Target, the bacterial sulfur carrier protein ThiS: MEIDVNGERQTMVYPLTVAELLCELAIDPKTVIVERNMKILKREDHGAQSLAEGDVLEIIQMVSGG

Starting antibody Fv: VH: QVQLVQSGAEVKKPGSSVKVSCKASGGSINDYIFSWVRQAPGQGLEWMGWIIPAYDITNYAQKFQGRVIITADESSNTAYMELNSLKSEDTAVYYCAKQRLSGHYPPDGDNTPALNIWGQGTMVTVSS VL: DIVLTQTPLSLPVSLGDQASISCRSSQSVVDSNGNTMLHWYLQKPGQSPKLLIYKVSNRYSGVPDRFSGSGSGTDFTLKISRVEAEDLGVYFCSQTLLFQPITFGAGTKLELK

Predicted starting complex, target first:
Amino acid sequence: MEIDVNGERQTMVYPLTVAELLCELAIDPKTVIVERNMKILKREDHGAQSLAEGDVLEIIQMVSGG
Amino acid sequence: QVQLVQSGAEVKKPGSSVKVSCKASGGSINDYIFSWVRQAPGQGLEWMGWIIPAYDITNYAQKFQGRVIITADESSNTAYMELNSLKSEDTAVYYCAKQRLSGHYPPDGDNTPALNIWGQGTMVTVSS
Amino acid sequence: DIVLTQTPLSLPVSLGDQASISCRSSQSVVDSNGNTMLHWYLQKPGQSPKLLIYKVSNRYSGVPDRFSGSGSGTDFTLKISRVEAEDLGVYFCSQTLLFQPITFGAGTKLELK
Repeated sequence: MEIDVNGERQTMVYPLTVAELLCELAIDPKTVIVERNMKILKREDHGAQSLAEGDVLEIIQMVSGG
Repeated sequence: QVQLVQSGAEVKKPGSSVKVSCKASGGSINDYIFSWVRQAPGQGLEWMGWIIPAYDITNYAQKFQGRVIITADESSNTAYMELNSLKSEDTAVYYCAKQRLSGHYPPDGDNTPALNIWGQGTMVTVSS
Repeated sequence: DIVLTQTPLSLPVSLGDQASISCRSSQSVVDSNGNTMLHWYLQKPGQSPKLLIYKVSNRYSGVPDRFSGSGSGTDFTLKISRVEAEDLGVYFCSQTLLFQPITFGAGTKLELK
């Protein structure tokens, strides 16, 4: 199964959720905003569904403001 | 095809407040980022702030910090901008506009990282 | 804030001319994922701005191919290969780096000689 993460193709042996993918990438979910298939994904929904073939993810690091 | 329809024109006195609405249709406000941009007569575009409703995060231009409040209501699918302590220089057309987060995928239309869909604008006149 | 400096501020043309508008940013407009977040809009009198070009060079849906965008680093250009009457108005560049204030250039008025 192949997905796209931040413009780079990723091959997955089995489907992961967004939450599981963030864990595999060692990304703290509290530090990022995720867009899946051109729609912003609420943090509470990161664990709800497995990623599918051809999914497109954008993961953006939140910058701390003053 | 998201569409943004704004509330009607308002005339306000100095020192008062205005709250402009921006109702979305054709999509959920939780899918996108919404900005407020104003334009004084004969002037350029001035960004006021944005909201990411899905994360309840706002970002305000320094000039408006402390005077502007941007909110979103999922149940009515509407974003709001409230500007307090109005002055005559706040006379402007106020626009809402949507964008998505970012992308390496050029979609064939309405989902770009730019402000691609704009409301029709709301004229706010501040006069004594 | 990232300052965008447009030149010229006024560009008188004849129909059929090529037009070129410059936008220079005070610092990088590349986001953390490598996207160059520089865009171009056209605003006609009494209308909302309309997106023409996003991410430097991508034409938005419905924009004629006589419009092209280019640039690298902090220097960006919008070109119109053959100006038509419907192209008259004010052109703005803008940047949309997510966690910085969104900013606009001052505008370039494309008008008939």

The site on ThiS centres on two strands bearing the hydrophobic Ile33 and Ile60 and the acidic Glu35 and Glu58, together with the loop from Met38 to Lys42. At the start, CDR-H1 and CDR-H2 meet that loop, CDR-H3 lies across the strands, and the light chain reaches Asn6 and the stretch from Glu58 to Val63.

Binder residues are marked HC (heavy chain) or LC (light chain), and unmarked residues belong to ThiS. Numbering is sequential along each chain. Each mutant is built on and compared with the parent, the best design so far. All structures and binding effects here are computed, not measured.

Here the swap of LC Leu98 to Tyr, in CDR-L3, is examined. Predicted binding is essentially unaffected, and the swap is not kept. The leucine only grazes Ile33 and Ile60, whereas the larger ring rests against Ile60. Losses elsewhere may offset that gain: HC Ile33 leaves Ile40, HC Leu101 eases away from Glu35, and LC Asn33 drops its hydrogen bond to Asn6.

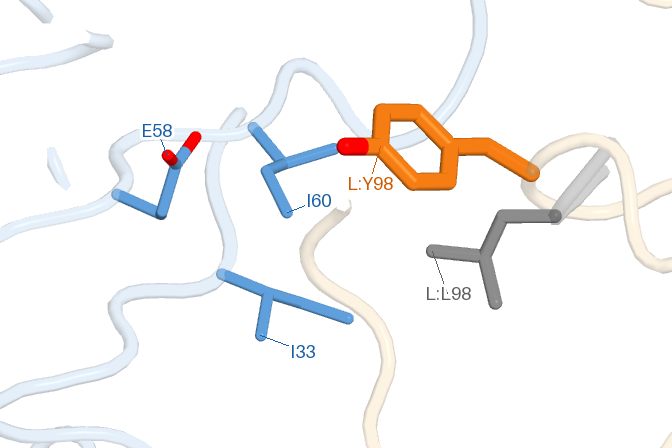
LC Leu98 to Tyr, with the old side chain in gray, the new one in orange, and ThiS Ile33, Glu58 and Ile60 in blue. Only one of the repeated predictions is pictured each time, with dashes for its possible hydrogen bonds; some don't hold up in repeat predictions, and the text doesn't count them.

The HC Ile57 to His mutant, in CDR-H2, is predicted to be a worse binder than the parent. The isoleucine lightly brushes Ile33 and Met62, while the histidine settles on Met62. Some packing appears elsewhere, but HC Tyr55 loses Lys42, and hydrogen bonds to Asp4 and Asn6 disappear. A polar ring may suit this greasy edge less well than an aliphatic side chain.

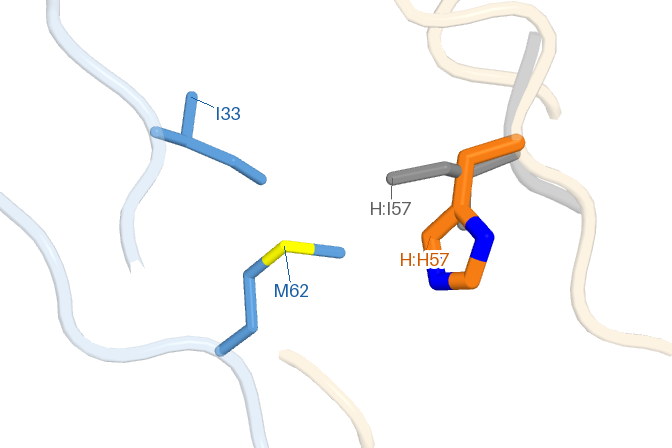
HC Ile57 to His, beside ThiS Ile33 and Met62.

In the mutant combining HC Ala54 to Asp and HC Ser102 to Lys, the binder's modelled hold on ThiS is far weaker. In the parent, the CDR-H2 alanine touches Lys42 and the CDR-H3 serine touches Glu58. Both new charges look complementary on paper, yet no reliable bound arrangement emerges. Neither swap can be blamed alone.

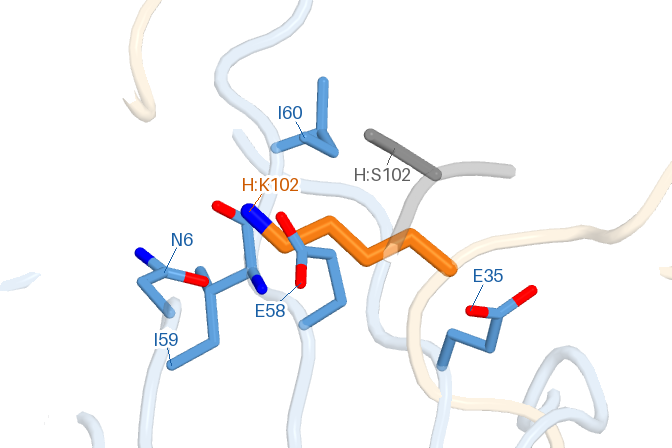
HC Ser102 to Lys, laid onto the parent's pose, near ThiS Glu35, Glu58 and Ile60.

Swapping HC Asn30 to Lys along with HC Tyr55 to Phe greatly weakens predicted affinity. The CDR-H2 tyrosine nestles against Ile33 and the run from Ile40 to Arg43, hydrogen bonding to His46 and the backbones of Val34 and Leu41. Phenylalanine lacks the hydroxyl for such bonds, and the new CDR-H1 lysine brings positive charge to a position beside Lys42. Either could hurt, but the mutant cannot be placed on ThiS with confidence.

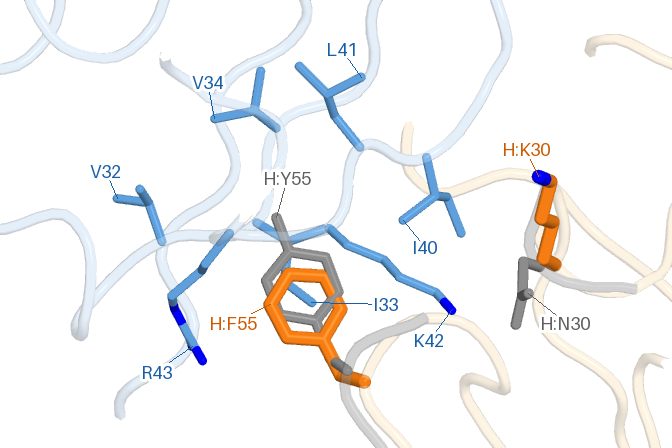
HC Tyr55 to Phe and HC Asn30 to Lys, with ThiS Ile33, Val34 and Ile40 through Arg43.

Computed affinity after LC Asn33 to Tyr, in CDR-L1, stands above that of the parent, and this mutant becomes the new parent. The asparagine hydrogen bonds to Asn6, Glu58 and the backbone of Ile59. Tyrosine keeps only the backbone bond, stays against Asn6 and extends over Ile60. Covering that hydrophobic side chain plausibly outweighs the lost polar contacts, including the one between HC Tyr105 and Asp4.

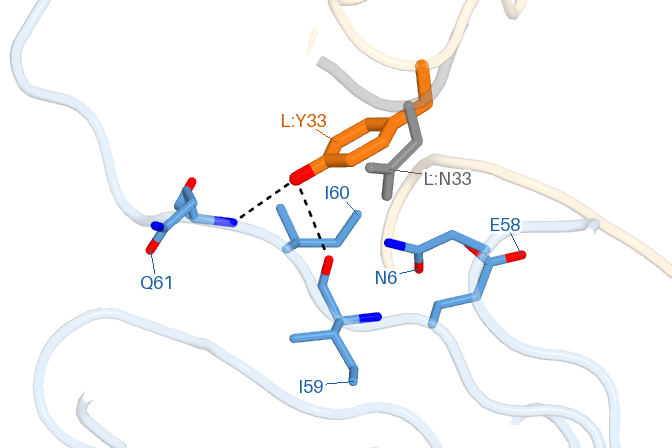
LC Asn33 to Tyr, among ThiS Asn6, Glu58, Ile59 and Ile60.

The binder is changed by HC Ala54 to Lys and HC Ser102 to Phe. What follows is a large predicted impairment of binding. Lysine replaces a methyl group next to Lys42, and phenylalanine replaces a serine that just reaches Glu58 and Ile60. Charge repulsion and crowding are both possible, though there is no trustworthy model of the complex to tell them apart.

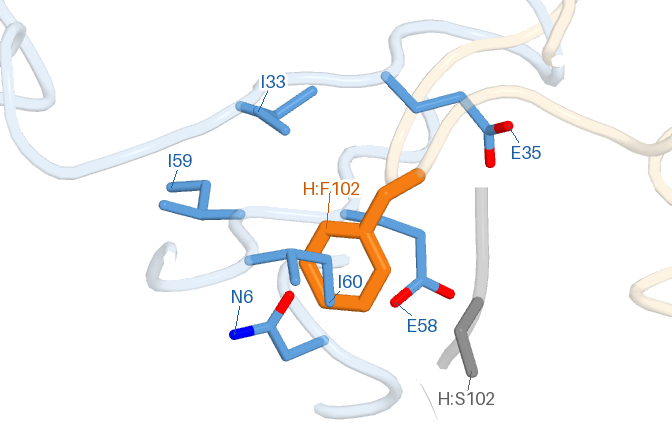
HC Ser102 to Phe, superposed on the parent's pose, near ThiS Glu35, Glu58 and Ile60.

Here HC Leu101 to Lys is examined together with LC Tyr33 to Trp. Predicted binding is sharply diminished. The CDR-H3 leucine sits among Ile33, Ile40, Ile60 and Glu35, with its backbone bonded to Glu35. Burying a charge among isoleucines is probably costly, and tryptophan may not reproduce the tyrosine's bond to the Ile59 backbone. The mutant's placement is uncertain, so both ideas remain inferences.

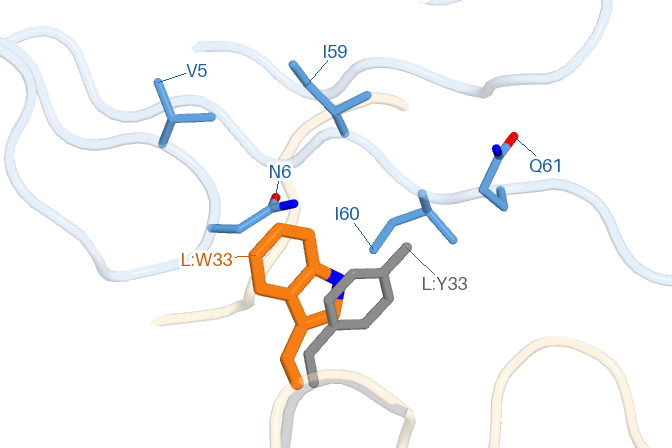
LC Tyr33 to Trp, laid onto the parent's pose, near ThiS Asn6, Ile59 and Ile60.

The HC His104 to Tyr mutant, in CDR-H3, is expected to be about as good a binder as the parent, which stays in place. Both rings lie against Asn6, Gly7 and Glu58. This polar patch seems to make little distinction between them.

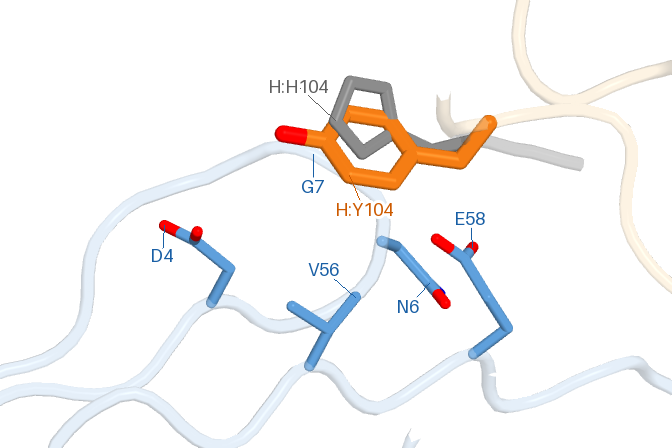
HC His104 to Tyr, beside ThiS Asn6, Gly7 and Glu58.

In the mutant with HC Asp31 to Thr and LC Tyr33 to Thr, the computed hold on ThiS is weaker. The CDR-H1 threonine preserves the aspartate's contact with Lys39 and its backbone-to-backbone bond with Ile40. The LC threonine loses the Ile59 bond and only skims Asn6, Glu58 and Ile60. Although LC Phe99 picks up Ile33, removing the tyrosine looks the likelier source of the cost; neither swap is tested alone.

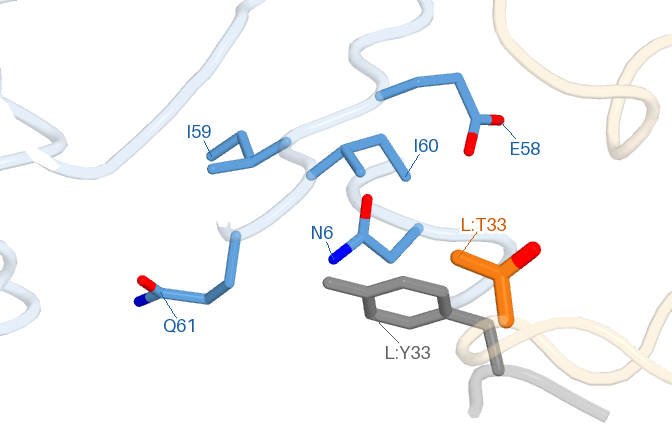
LC Tyr33 to Thr, with ThiS Asn6, Glu58, Ile59 and Ile60.

Pairing HC Phe34 to Tyr with HC His104 to Ser improves predicted affinity, and both swaps are carried forward. HC position 34, in CDR-H1, has no lasting contact with ThiS in either form. The serine gives up the histidine's contacts with Asn6 and Gly7 and scarcely reaches Glu58, while LC Tyr33 loses Asn6 and its Ile59 bond. These contacts do not explain the gain, and the credit cannot be divided.

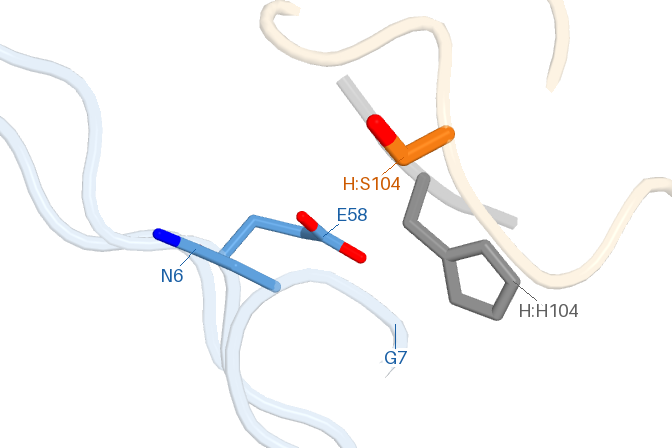
HC His104 to Ser, near ThiS Asn6, Gly7 and Glu58.

Modelled affinity after HC Arg100 to Lys and HC Leu101 to Trp, both in CDR-H3, stands far below that of the parent. Lysine retains the salt bridge to Glu35 but trades the arginine's packing against Glu35 and Met38 for a bond to the Met38 backbone. Tryptophan has the leucine's neighbours without its backbone bond to Glu35. New contacts form at Glu58 and Met62, but HC Asp31 lets go of Lys39 and Ile40, and HC Ala54 leaves Lys42. The bulky ring may be levering the binder off that loop.

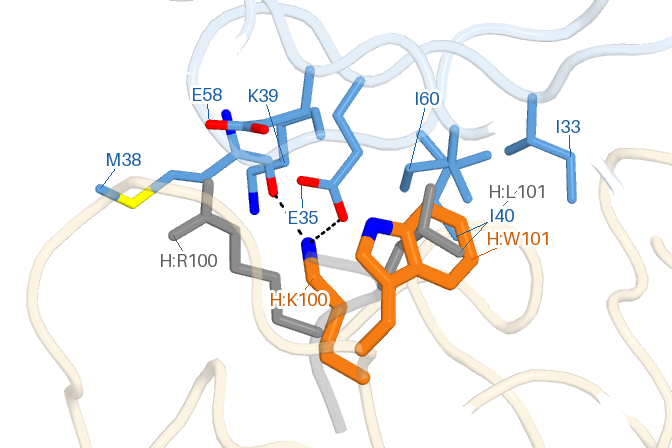
HC Leu101 to Trp and HC Arg100 to Lys, among ThiS Ile33, Glu35, Met38, Ile40 and Ile60.

The binder is changed by HC Ile57 to Leu. No net effect on binding is predicted, and the parent is retained. The isoleucine now rests on Ile33, whereas leucine makes only glancing contact with Ile33 and Met62. A snug fit seems dispensable here, at least with a similar aliphatic side chain.

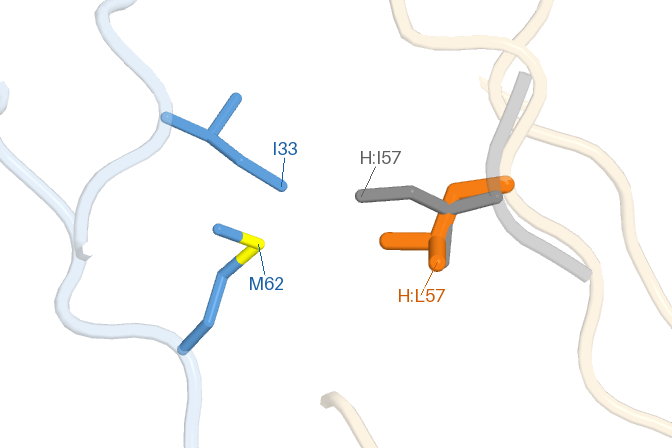
HC Ile57 to Leu, beside ThiS Ile33 and Met62.

Here HC Ser102 to Tyr is examined. Computed binding is diminished by it. In this parent the serine hydrogen bonds to Glu58 and, through its backbone, to Glu35. Tyrosine lies against Glu58 and Ile60 but makes neither bond. HC Ser104 gains bonds to Glu58 and LC Tyr33 regains the Ile59 backbone, yet these apparently do not replace a small polar residue fitted between the glutamates.

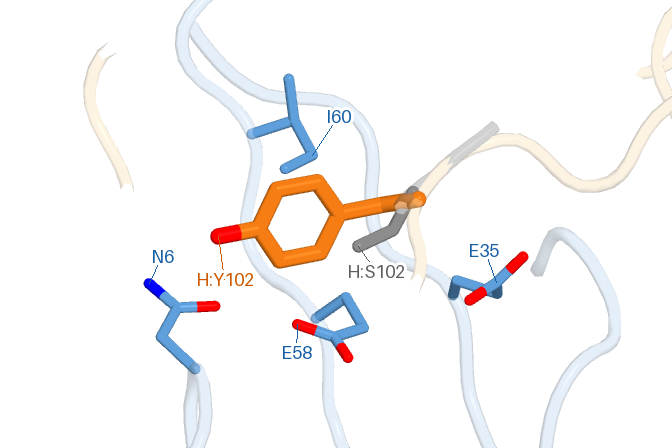
HC Ser102 to Tyr, with ThiS Asn6, Glu35, Glu58 and Ile60.

The HC Pro53 to Asn mutant, in CDR-H2, is predicted to be a better binder than the parent and takes its place. Neither residue makes a persistent contact with ThiS, so the contacts offer no explanation. Removing proline's backbone constraint might let the loop present HC Ala54 and HC Tyr55 more comfortably.

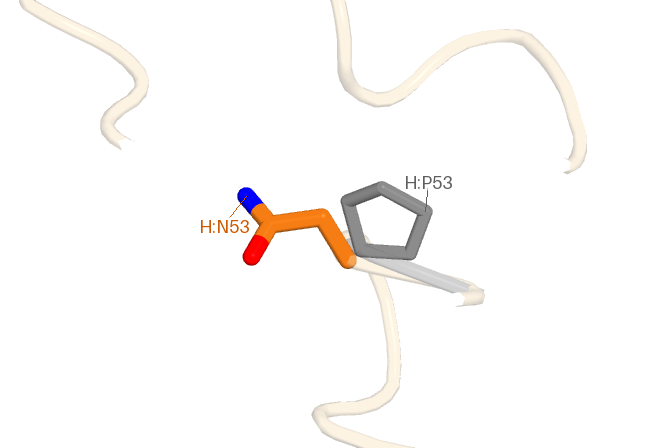
HC Pro53 to Asn, with no ThiS residue close enough to be drawn.

In the mutant carrying HC Asn30 to Ile and HC Ser102 to Tyr, the predicted hold on ThiS is far weaker. Isoleucine touches Lys42 as the asparagine does. Tyrosine again forfeits the backbone bond to Glu35, and here it leaves Glu58 and only brushes Glu35 and Ile60, although HC Ser104 and LC Tyr33 gain hydrogen bonds. The tyrosine probably contributes, given its effect alone, but the parent has since changed, so the larger drop cannot be pinned on the isoleucine.

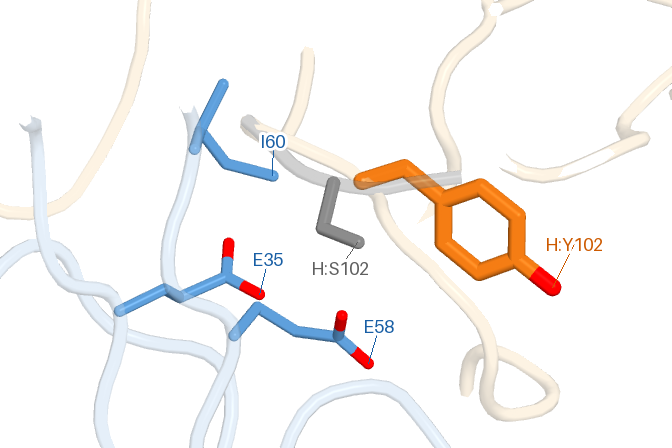
HC Ser102 to Tyr, near ThiS Glu35, Glu58 and Ile60.

Swapping HC Ala54 to Tyr greatly weakens computed affinity. The ring keeps the alanine's contact with Lys42 and adds Ile40, and HC Ser102 gains contacts with Glu58 and Ile60. However, the salt bridge between the framework residue HC Glu74 and Lys42 is lost. The added bulk may displace the lysine from its partner, costing more than the extra packing returns.

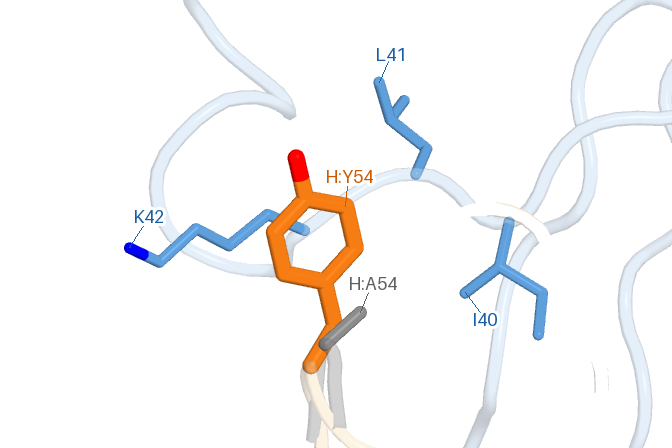
HC Ala54 to Tyr, beside ThiS Ile40, Leu41 and Lys42.

Predicted affinity after HC Ile57 to Pro stands below that of the parent. The isoleucine's contact with Ile33 vanishes, and proline finds no replacement. Since leucine loosens that contact without penalty, proline's restriction of the CDR-H2 backbone may be part of the cost.

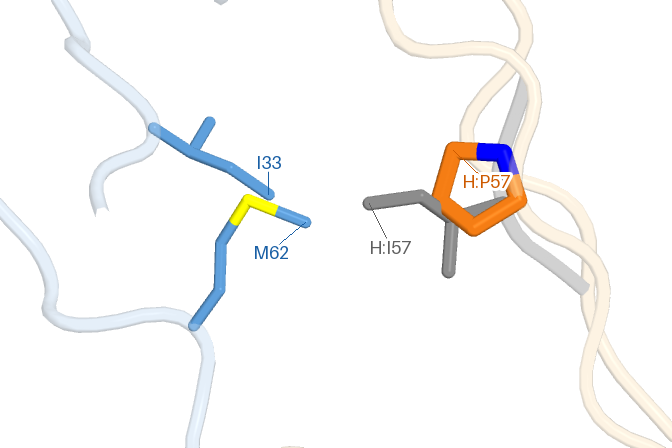
HC Ile57 to Pro, near ThiS Ile33 and Met62.

The best design carries LC Asn33 to Tyr, HC Phe34 to Tyr, HC His104 to Ser and HC Pro53 to Asn. It is predicted to bind far better than the starting Fv, and its interface is modelled with confidence.

Final Fv: VH: QVQLVQSGAEVKKPGSSVKVSCKASGGSINDYIYSWVRQAPGQGLEWMGWIINAYDITNYAQKFQGRVIITADESSNTAYMELNSLKSEDTAVYYCAKQRLSGSYPPDGDNTPALNIWGQGTMVTVSS VL: DIVLTQTPLSLPVSLGDQASISCRSSQSVVDSYGNTMLHWYLQKPGQSPKLLIYKVSNRYSGVPDRFSGSGSGTDFTLKISRVEAEDLGVYFCSQTLLFQPITFGAGTKLELK

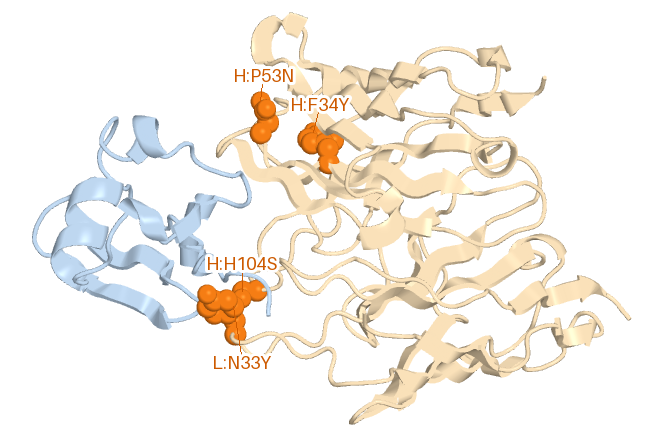
The final complex, with ThiS in pale blue, the binder in pale orange and the side chains that differ from the start as orange spheres.

The predictions favor a binder that covers the isoleucines of ThiS while satisfying the polar groups around them. HC position 101 suits a medium aliphatic side chain among Ile33, Ile40 and Ile60. LC position 33 suits a tyrosine, which covers Ile60 and in the final model bonds to the Gln61 backbone. The acidic patch is served by HC Arg100, salt bridged to Glu35, and the small HC Ser102, between Glu35 and Glu58. Along the ThiS loop, the favored arrangement keeps the ring and hydroxyl of HC Tyr55, the backbone bond from HC Asp31 to Ile40, and a small HC Ala54 that leaves Lys42 paired with HC Glu74.

At the margins, the predictions prefer isoleucine or leucine at HC 57, asparagine over proline at HC 53, and HC Tyr34 with HC Ser104 as a pair. They argue against bulk at HC 54 and HC 102 and against histidine or proline at HC 57. On the weaker evidence of paired swaps, they also discourage charge at HC 54, HC 101 or HC 102, tryptophan at HC 101, and loss of the HC Tyr55 hydroxyl.